# An antibody Fv against an MmcQ/YjbR family DNA-binding protein

We began with an antibody Fv that was modelled lying across two helical stretches, and the loops beside them, on an MmcQ/YjbR family DNA-binding protein from Bacilli.

The starting design: VH: QVQLQESGPGLVKPSQTLSLTCSFSGFSLSGRSNIVGWIRQPSGKGLEWLAYIAYKGSQYYNPSLKSRLTISKDTSKNQVSLKITSVTAADTAVYFCARKGVFDLDYWGQGTLVTVSS VL: DIQMTQSTSSLSASVGDRVTITCRASQRISNNIAWYQQKPGKAVKLLIYYTNLLDSGVPSRFSGSGSGTDYTLTISSLQQEDFATYFCQQMRGSRITFGQGTKLEIK

The target: MFEPQIKARIKHFQQFGNSLPHAKVYYRNDWDVYYFDLQGKMFGLMSSTISENSIITLKGEPESNISLREMYSDVTFGYHVNKRHWNSIKLITSEISDQEIDKMIENSYQLVFNKLPLSVRKSFTESD

Modelled complex:
Amino acid sequence: MFEPQIKARIKHFQQFGNSLPHAKVYYRNDWDVYYFDLQGKMFGLMSSTISENSIITLKGEPESNISLREMYSDVTFGYHVNKRHWNSIKLITSEISDQEIDKMIENSYQLVFNKLPLSVRKSFTESD
Amino acid sequence: QVQLQESGPGLVKPSQTLSLTCSFSGFSLSGRSNIVGWIRQPSGKGLEWLAYIAYKGSQYYNPSLKSRLTISKDTSKNQVSLKITSVTAADTAVYFCARKGVFDLDYWGQGTLVTVSS
Amino acid sequence: DIQMTQSTSSLSASVGDRVTITCRASQRISNNIAWYQQKPGKAVKLLIYYTNLLDSGVPSRFSGSGSGTDYTLTISSLQQEDFATYFCQQMRGSRITFGQGTKLEIK
């Protein structure tokens, strides 16, 4: 019964990512993934395939990333990304709630936002 | 609806072991990826983290108290327990349990006062 | 061994005031800082996580900022229900450390 859960999670995390200011989540055909984009910078990747191995890959603080991999069996080194700054989370996980993954998506967004040029960051608050 | 409730002895004599239990509802340690921990607050003082226990049973302790602390869980009862050995008056405090998320302690119990006195 | 210091133990303010509460780390830390509100007889309430992200249901008059060693909680227009004690808390790896608290009192 994991397929409906993973399908719902893929839909939910796309919607959540798209709700963040100036963020866009879109399908990339070349990698068969959903790409989480903030002003041309990646803040996440998510499997489009519904399987037990489907993942979401998010940026995090290095010490937090280490701690999460120790605490959760469903958290691993980021797939095909910088292993210090990125972790992957299995979408089948029963270890981490959707609400906690939402917070991790938002944290990844914030880490990327904080590295944007100041002029770009200011435009977010002025356009709101 | 997430709720946590502490239960403890109220009064403990010096040198004895203090035992505390956190009962919770609205989430489960089995299959729901929740971490529960303990924090204390001596009268008129700040908060001090003691320990937390992860879903898989990994235990994390405040290093300054580690030799005296044991945290354990009973997943079937939705309970997490803490023992503090060799208590002194310095262990008199309100004891809280809380749910630990990735970034925070998002739900807390109301606390239970434990007094160490002869 | 990171210590969090809230140098002000008590603040007096009036309803409608802008209030800023500070928290200083003993060394540079990540932005993994949370803020909590404590009132007598009530459960401690999470306000802010990761420096500036509001927990669900927290009024927008609460905000957070900071980096490195210096972090702040700001209440833009103080309400009667905001008189409480406020704690900062940092997480680094598996460790959790709290500030001593700042009591916000009615003037």
């Amino acid at each position: 019964m994991f397929e409906p859960q993973i399908k719902a999670r893929i839909k939910h995390f796309q919607q959540f990512g798209n709700s963040l200011p100036h963020a866009k989540v879109y399908y990339r055909n070349d990698w068969d993934v959903y790409y989480f984009d903030l002003q041309g910078k990646m803040f996440g990747l998510m499997s489009s395939t519904i399987s037990e191995n489907s993942i979401i890959t998010l940026k995090g603080e290095p010490e937090s990333n280490i701690s999460l991999r120790e605490m959760y069996s469903d958290v691993t080194f980021g797939y095909h990304v910088n292993k210090r700054h990125w972790n992957s989370i299995k979408l089948i996980t029963s270890e981490i709630s959707d609400q906690e993954i939402d917070k991790m998506i938002e944290n990844s967004y914030q880490l990327v936002f904080n590295k944007l040029p100041l002029s770009v960051r200011k435009s977010f608050t002025e356009s709101d | 609806q997430v709720q946590l409730q502490e239960s403890g002895p109220g009064l403990v004599k010096p040198s004895q072991t203090l035992s505390l239990t956190c009962s919770f509802s609205g989430f489960s340690l089995s299959g729901r990826s929740n971490i529960v921990g303990w924090i204390r607050q001596p009268s008129g003082k700040g908060l001090e983290w003691l320990a937390y226990i992860a879903y898989k049973g990994s235990q994390y302790y405040n290093p300054s108290l580690k030799s005296r602390l044991t945290i354990s869980k009973d997943t079937s009862k939705n309970q997490v327990s803490l023992k503090i050995t060799s208590v002194t008056a310095a262990d008199t405090a309100v004891y809280f349990c809380a749910r630990k998320g990735v970034f925070d302690l998002d739900y807390w119990g109301q606390g239970t006062l434990v007094t160490v006195s002869s | 061994d990171i210590q969090m210091t809230q140098s002000t133990s008590s603040l007096s303010a009036s309803v409608g005031d802008r209030v800023t509460i500070t928290c200083r780390a003993s060394q540079r830390i990540s932005n993994n800082i949370a803020w909590y509100q404590q009132k007598p007889g009530k459960a401690v309430k999470l306000l802010i996580y990761y420096t500036n992200l509001l927990d669900s249901g927290v009024p927008s008059r609460f905000s957070g900022s900071g980096s490195g060693t210096d972090y702040t909680l700001t209440i833009s227009s103080l309400q009667q229900e905001d008189f409480a004690t406020y704690f900062c808390q940092q997480m680094r790896g598996s460790r959790i450390t709290f500030g001593q608290g700042t009591k916000l009192e009615i003037k």

Numbering runs sequentially along each chain and follows no antibody scheme. Every structure and every effect on binding here was computed from a predicted interface, and none was measured.

Let us start in the middle, with CDR-H3. Heavy V102 rested against target L68 and M104, heavy F103 lay along target K103, M104 and N107, and heavy D104 formed a salt bridge with target K103. Around this core the surface was largely acidic. Light R92 paired with target E63, light Y50 hydrogen-bonded to target E61, and light Y49 to target E106. Target E100 sat close to the like charges of heavy D104 and D106. Each new design was made from the best design so far.

1. With heavy G101->S + light R92->Y + light G93->R, predicted binding was greatly reduced from the start. Light R92 had made the salt bridge to target E63, which a neutral tyrosine cannot do. Light G93 had made a backbone hydrogen bond to target S67, while heavy G101 only grazed target E100. The variant could not be placed reliably, so the lost charge pair was just one possible cause. We kept the starting design.

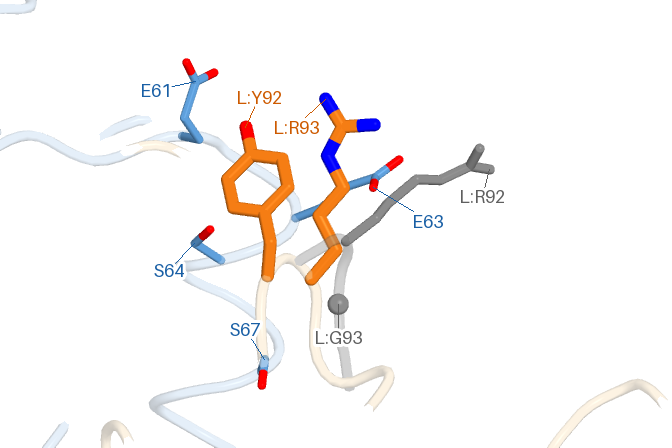
Light G93->R and R92->Y near target E61, E63, S64 and S67, with old side chains gray, new ones orange and target residues blue. The close-ups each come from a single predicted structure, whose polar contacts are dashed; the text counts only contacts that most of the models share.

2. Heavy L29->Q + heavy G31->L + light G93->L improved predicted binding. Neither new heavy residue held a contact with the target. Light L93 kept the backbone hydrogen bond to target S67 and laid its side chain against target E63 and I66, covering surface that glycine could not reach. Elsewhere, heavy K100 came against target M71. The added packing plausibly helped, although no replacement was tested alone. All three were carried forward in the best design so far.

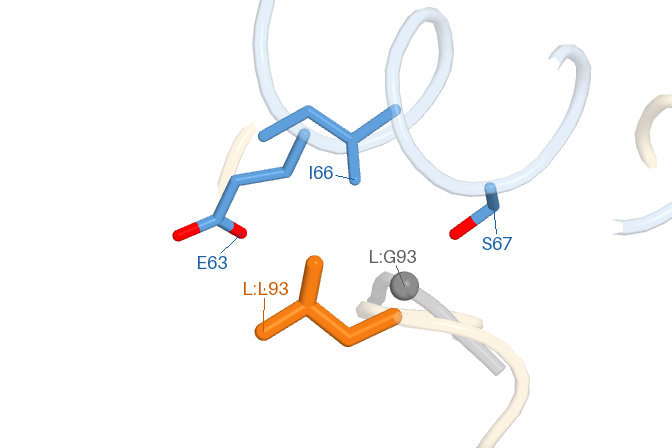
Light G93->L beside target E63, I66 and S67.

3. Next came light S30->K + light N52->D + light L93->Y, and predicted binding was sharply reduced. Light S30 had touched target E61, light N52 had brushed target Q110, and light L93 had fitted against target E63 and I66. A tyrosine ring may have been too large for the leucine's place, but without a dependable structure we could not separate that from the two new charges.

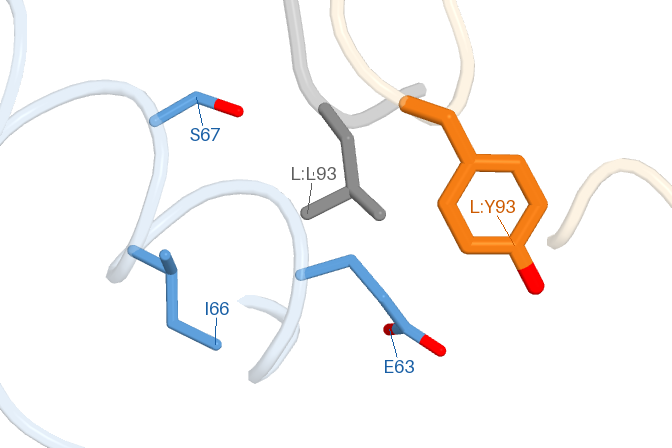
Light L93->Y beside target E63, I66 and S67.

4. For heavy Y55->K + heavy V102->Y + light L53->N, predicted binding was greatly reduced. Heavy Y55 had leaned on target E95, and light L53 on target E106 and Q110. Heavy V102 had nestled against target L68 and M104, with a backbone hydrogen bond to target E100. No convincing complex emerged. One reading is that tyrosine overfilled a hydrophobic spot suited to valine, though the other replacements could have contributed.

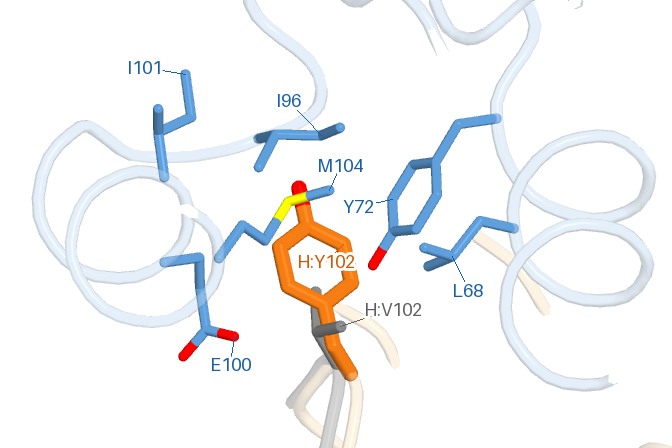
Heavy V102->Y, laid onto the earlier design's pose, among target L68, Y72, E100 and M104.

5. Heavy I35->V + heavy Y55->K + heavy G101->S gave improved predicted binding. The shorter heavy V35 gave up contact with target M71 and Y72. Heavy K55 still lay against target E95, as the tyrosine had, but also hydrogen-bonded to its backbone and formed a salt bridge with target E100. Heavy S101 gained a hydrogen bond to target K103. Meanwhile, heavy D104 and D106 were no longer close to target E100, heavy V102 reached target Y72, and light N31 made a backbone hydrogen bond to target E61, although light Y50 lost touch with target L111. Better charge matching was a reasonable explanation, with the credit belonging to the group. This became the best design so far, and it showed that heavy K55, also present in design 4, could be accommodated.

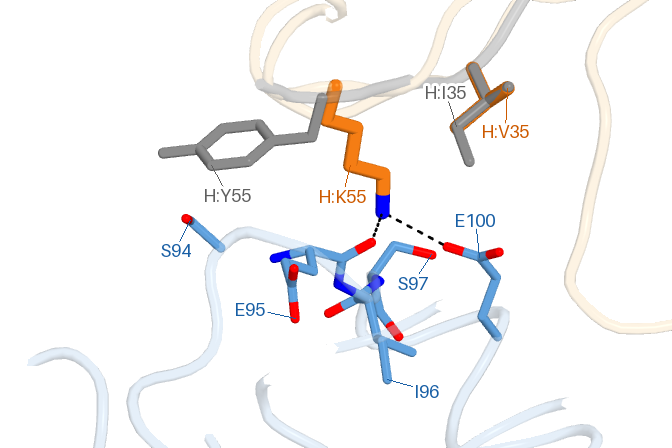
Heavy Y55->K and I35->V, with the old binder laid onto the new pose, near target S94, E95, I96, S97 and E100.

6. After heavy S33->D + heavy F103->H + light R92->Y, predicted binding was much reduced. Heavy S33 had no lasting contact at this stage, but heavy F103 had covered target K103, M104 and N107, and light R92 had paired with target E63. Core packing and a charge pair were thus altered together, and the variant's placement was too uncertain to tell which mattered.

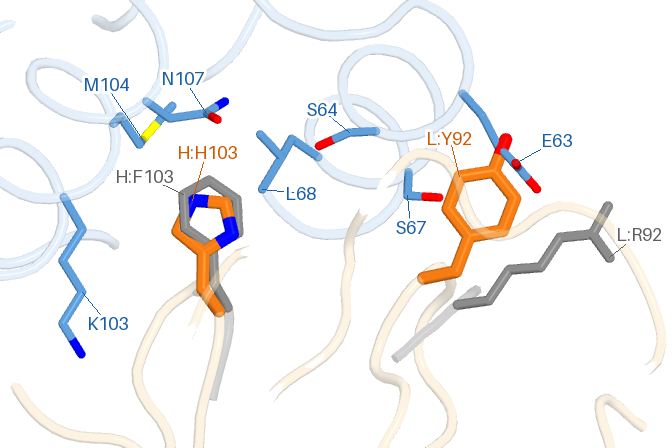
Heavy F103->H and light R92->Y, laid onto the earlier design's pose, near target E63, K103, M104 and N107.

7. Heavy F103->H, on its own, greatly reduced predicted binding. The phenylalanine had offered a nonpolar ring to target K103, M104 and N107. Histidine is also aromatic, but it is smaller and more polar, and its nitrogens are costly to bury without hydrogen-bond partners. The Fv no longer found a reliable position, which suggested that this patch needed a hydrophobic face and that a ring alone was not enough.

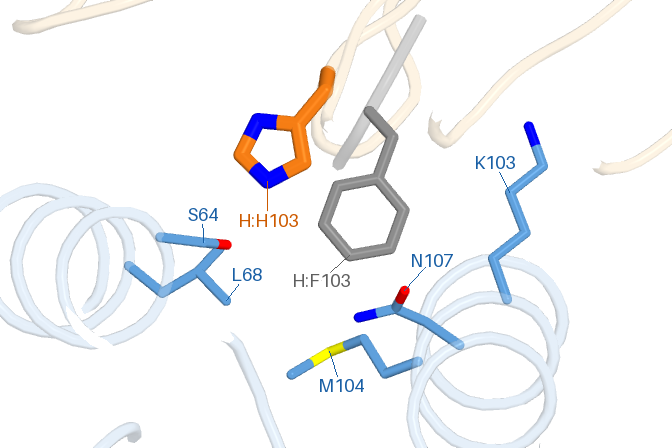
Heavy F103->H, laid onto the earlier design's pose, among target S64, L68, K103, M104 and N107.

8. The next design carried heavy S33->D + light M91->F + light R92->Y, and its predicted binding was strongly reduced. Of the original residues, only light R92 had steadily engaged the target, at E63. That made its loss the natural suspect, though there was no trustworthy complex in which to check the new contacts.

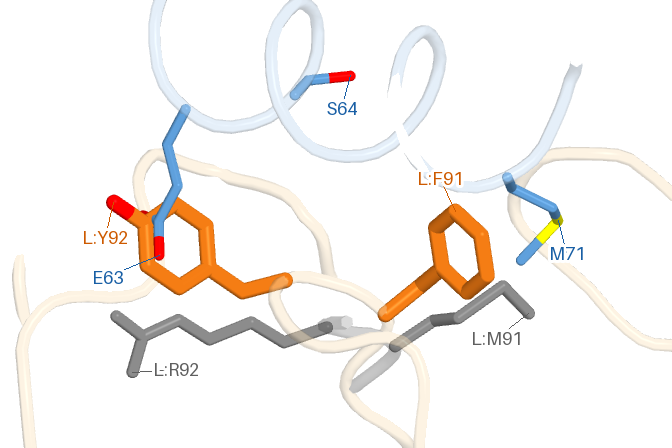
Light R92->Y and M91->F, laid onto the earlier design's pose, near target E63, S64 and M71.

9. With light R92->Y alone, predicted binding was greatly reduced. Arginine had both lain against target E63 and balanced its charge. Tyrosine offers bulk and a hydroxyl but no positive charge, and the variant had no well-defined placement. The salt bridge therefore appeared important, and this replacement could have been enough to account for designs 1, 6 and 8.

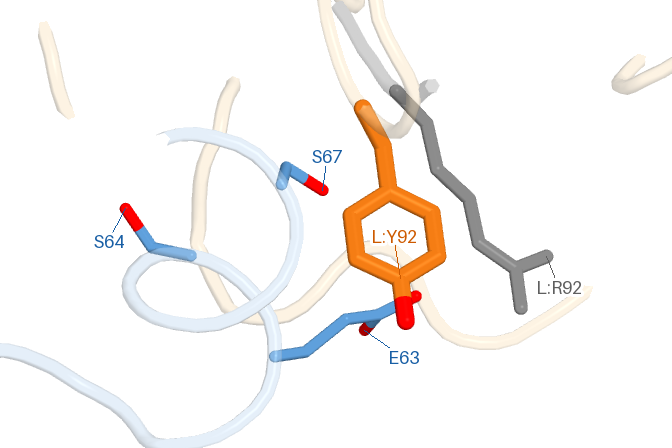
Light R92->Y, laid onto the earlier design's pose, beside target E63, S64 and S67.

10. Heavy S33->D by itself reduced predicted binding, though less severely. Neither serine nor aspartate held a target contact, so the contacts did not explain the result. In the starting design this position had been next to target S94 and E95, and an extra negative charge near that acidic loop may have been unwelcome.

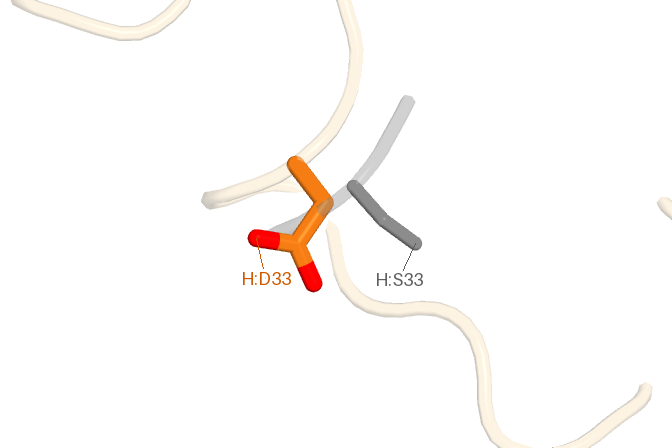
Heavy S33->D, with no target residue close enough to be drawn.

11. Under heavy S33->D + light N32->T + light R92->Y, predicted binding was sharply reduced. Light N32 had only skimmed target E61, whereas light R92 had supplied the salt bridge to target E63. The new arrangement was uncertain, and since the other two replacements were each harmful alone, we learned little about the threonine.

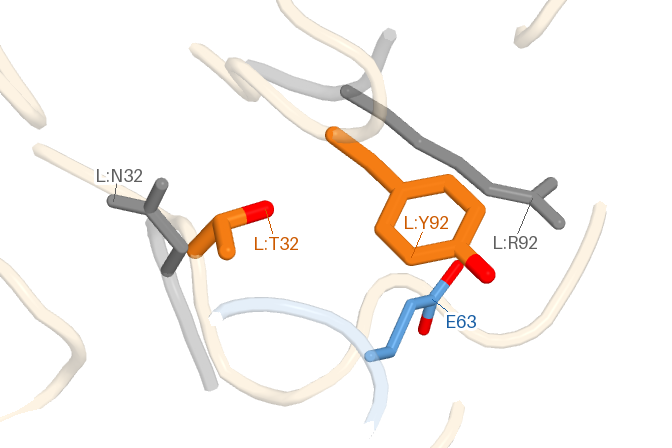
Light R92->Y and N32->T, laid onto the earlier design's pose, with target E63.

12. Heavy Q59->G + heavy F103->H + light N32->T left predicted binding greatly reduced. Heavy Q59 had made no consistent contact and light N32 only a marginal one, so the main interface change was the loss of phenylalanine against target K103, M104 and N107. The complex was poorly defined, and design 7 suggested that histidine was sufficient cause.

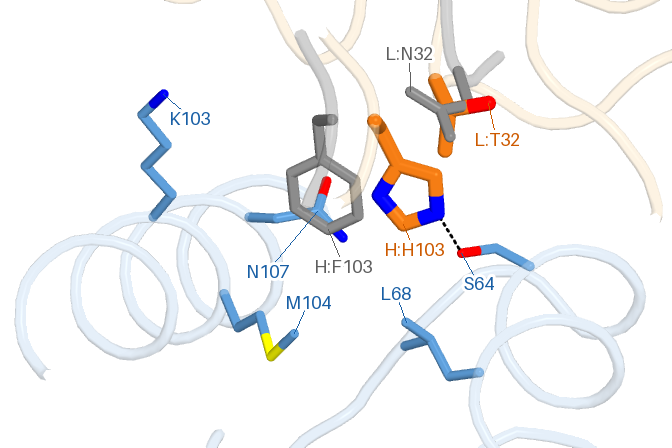
Heavy F103->H and light N32->T near target S64, L68, K103, M104 and N107.

13. Then came heavy K100->I + light N31->H + light L53->N, with predicted binding much reduced. Heavy K100 had rested on target M71, light N31 had touched target E61 and made a backbone hydrogen bond to it, and light L53 had spanned target E106, N107 and Q110. Removing a charge, adding a ring or making the leucine's position polar could each have disturbed the fit. No reliable structure distinguished them.

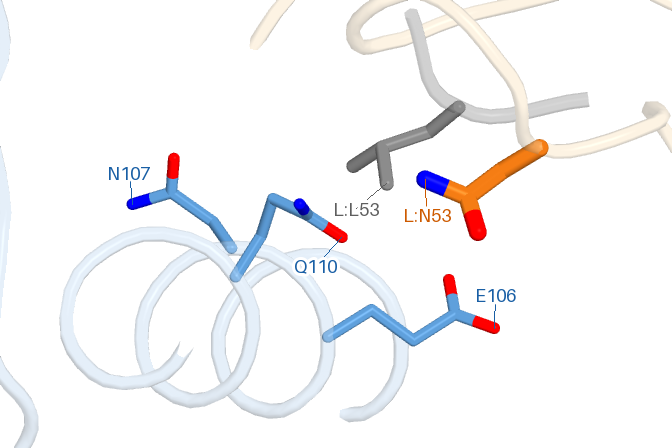
Light L53->N beside target E106, N107 and Q110.

14. With heavy K55->T + heavy V102->R + heavy D104->Y, predicted binding was greatly reduced. These replacements removed the charges that had paired heavy K55 with target E100 and heavy D104 with target K103. They also put a long, charged arginine where valine had met target L68, Y72 and M104. Any of these might explain why the Fv could not be placed with confidence.

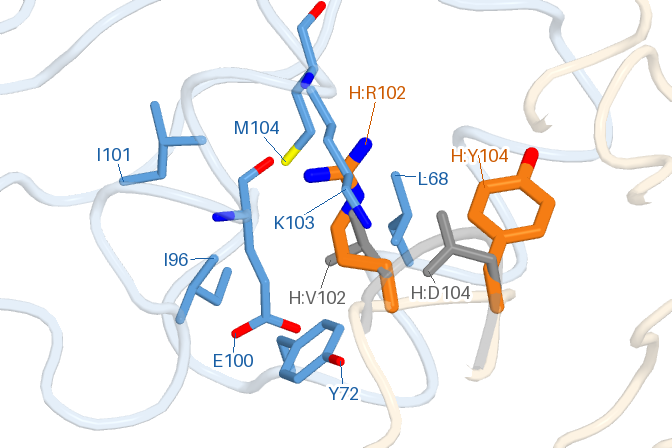
Heavy V102->R and D104->Y, laid onto the earlier design's pose, among target L68, Y72, E100, K103 and M104.

15. Light M91->F, on its own, improved predicted binding over design 5. Neither methionine nor phenylalanine steadily touched the target, so the contacts gave no explanation. The stiffer ring may have supported the binding loops from within the Fv. The result also suggested that design 8 had suffered from its other replacements. Light F91 was carried forward in the best design so far.

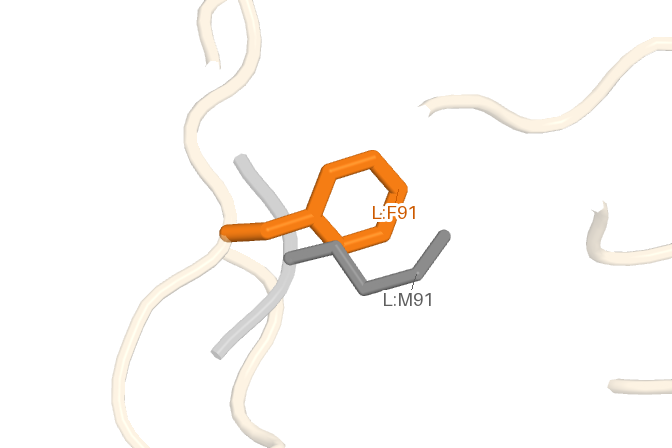
Light M91->F, with no target residue near enough to be shown.

16. Heavy F103->H + light L53->S + light R92->Y strongly reduced predicted binding. Light L53 had lain against target E106 and N107, a surface that a small serine would probably cover less well. However, the design also lost the phenylalanine on target M104 and the arginine on target E63, each costly alone. With no dependable complex, the serine's share remained unknown.

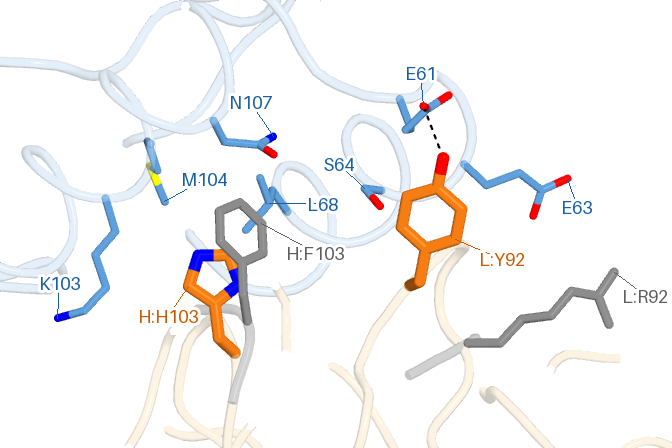
Heavy F103->H and light R92->Y near target E61, E63, K103, M104 and N107.

17. For heavy Q59->G + heavy F103->H + light L53->S, predicted binding was greatly reduced. Heavy Q59 had held no target contact, while heavy F103 and light L53 had covered neighbouring parts of one helix, both touching target N107. Even with light R92 intact, the placement was uncertain, as it had been in every design carrying heavy H103.

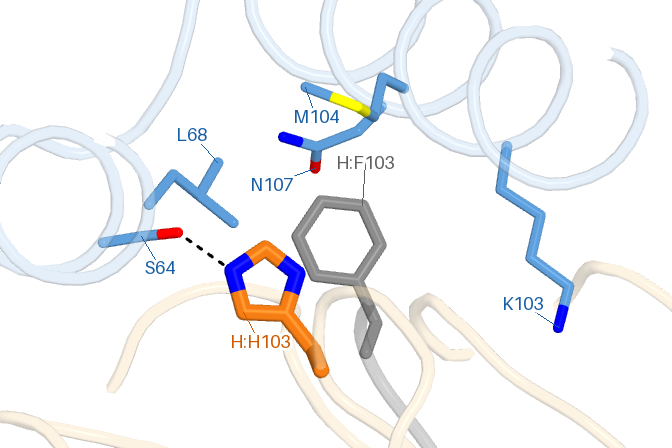
Heavy F103->H among target S64, L68, K103, M104 and N107.

The best design overall was design 15, with a confidently modelled interface and predicted binding greatly improved over the start. It carried heavy L29->Q + G31->L + I35->V + Y55->K + G101->S, and light M91->F + G93->L.

Its sequence: VH: QVQLQESGPGLVKPSQTLSLTCSFSGFSQSLRSNVVGWIRQPSGKGLEWLAYIAKKGSQYYNPSLKSRLTISKDTSKNQVSLKITSVTAADTAVYFCARKSVFDLDYWGQGTLVTVSS VL: DIQMTQSTSSLSASVGDRVTITCRASQRISNNIAWYQQKPGKAVKLLIYYTNLLDSGVPSRFSGSGSGTDYTLTISSLQQEDFATYFCQQFRLSRITFGQGTKLEIK

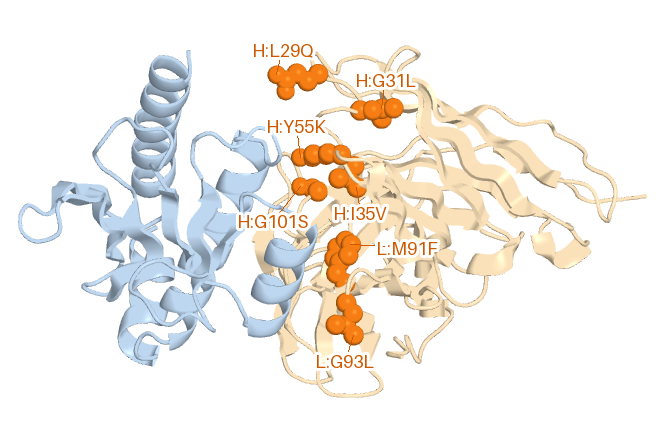
The whole final complex, with the target pale blue, the binder pale orange and the side chains that differ from the start as orange spheres.

So what did this target want from a binder? The predictions favored a hydrophobic centre, with a compact valine at heavy 102 against target L68, Y72 and M104, and phenylalanine at heavy 103 along target K103, M104 and N107. Around it they favored complementary charges: light R92 for target E63, heavy K55 and K56 for target E100 and E95 respectively, and heavy D104 and D106 for target K103, which also took a hydrogen bond from heavy S101. Light Y49, Y50 and L53 completed the rim. Phenylalanine was favored at light 91 without direct contact. Leucine at light 93 arrived in a favorable group, although it was not among the final design's steady contacts.

The clearest things to avoid, each tested alone, were histidine at heavy 103, tyrosine in place of light R92 and, less severely, aspartate at heavy 33. Large side chains at heavy 102, tyrosine or arginine at light 93, and small polar residues at light 53 appeared only alongside other replacements, so the predictions argued against them more tentatively.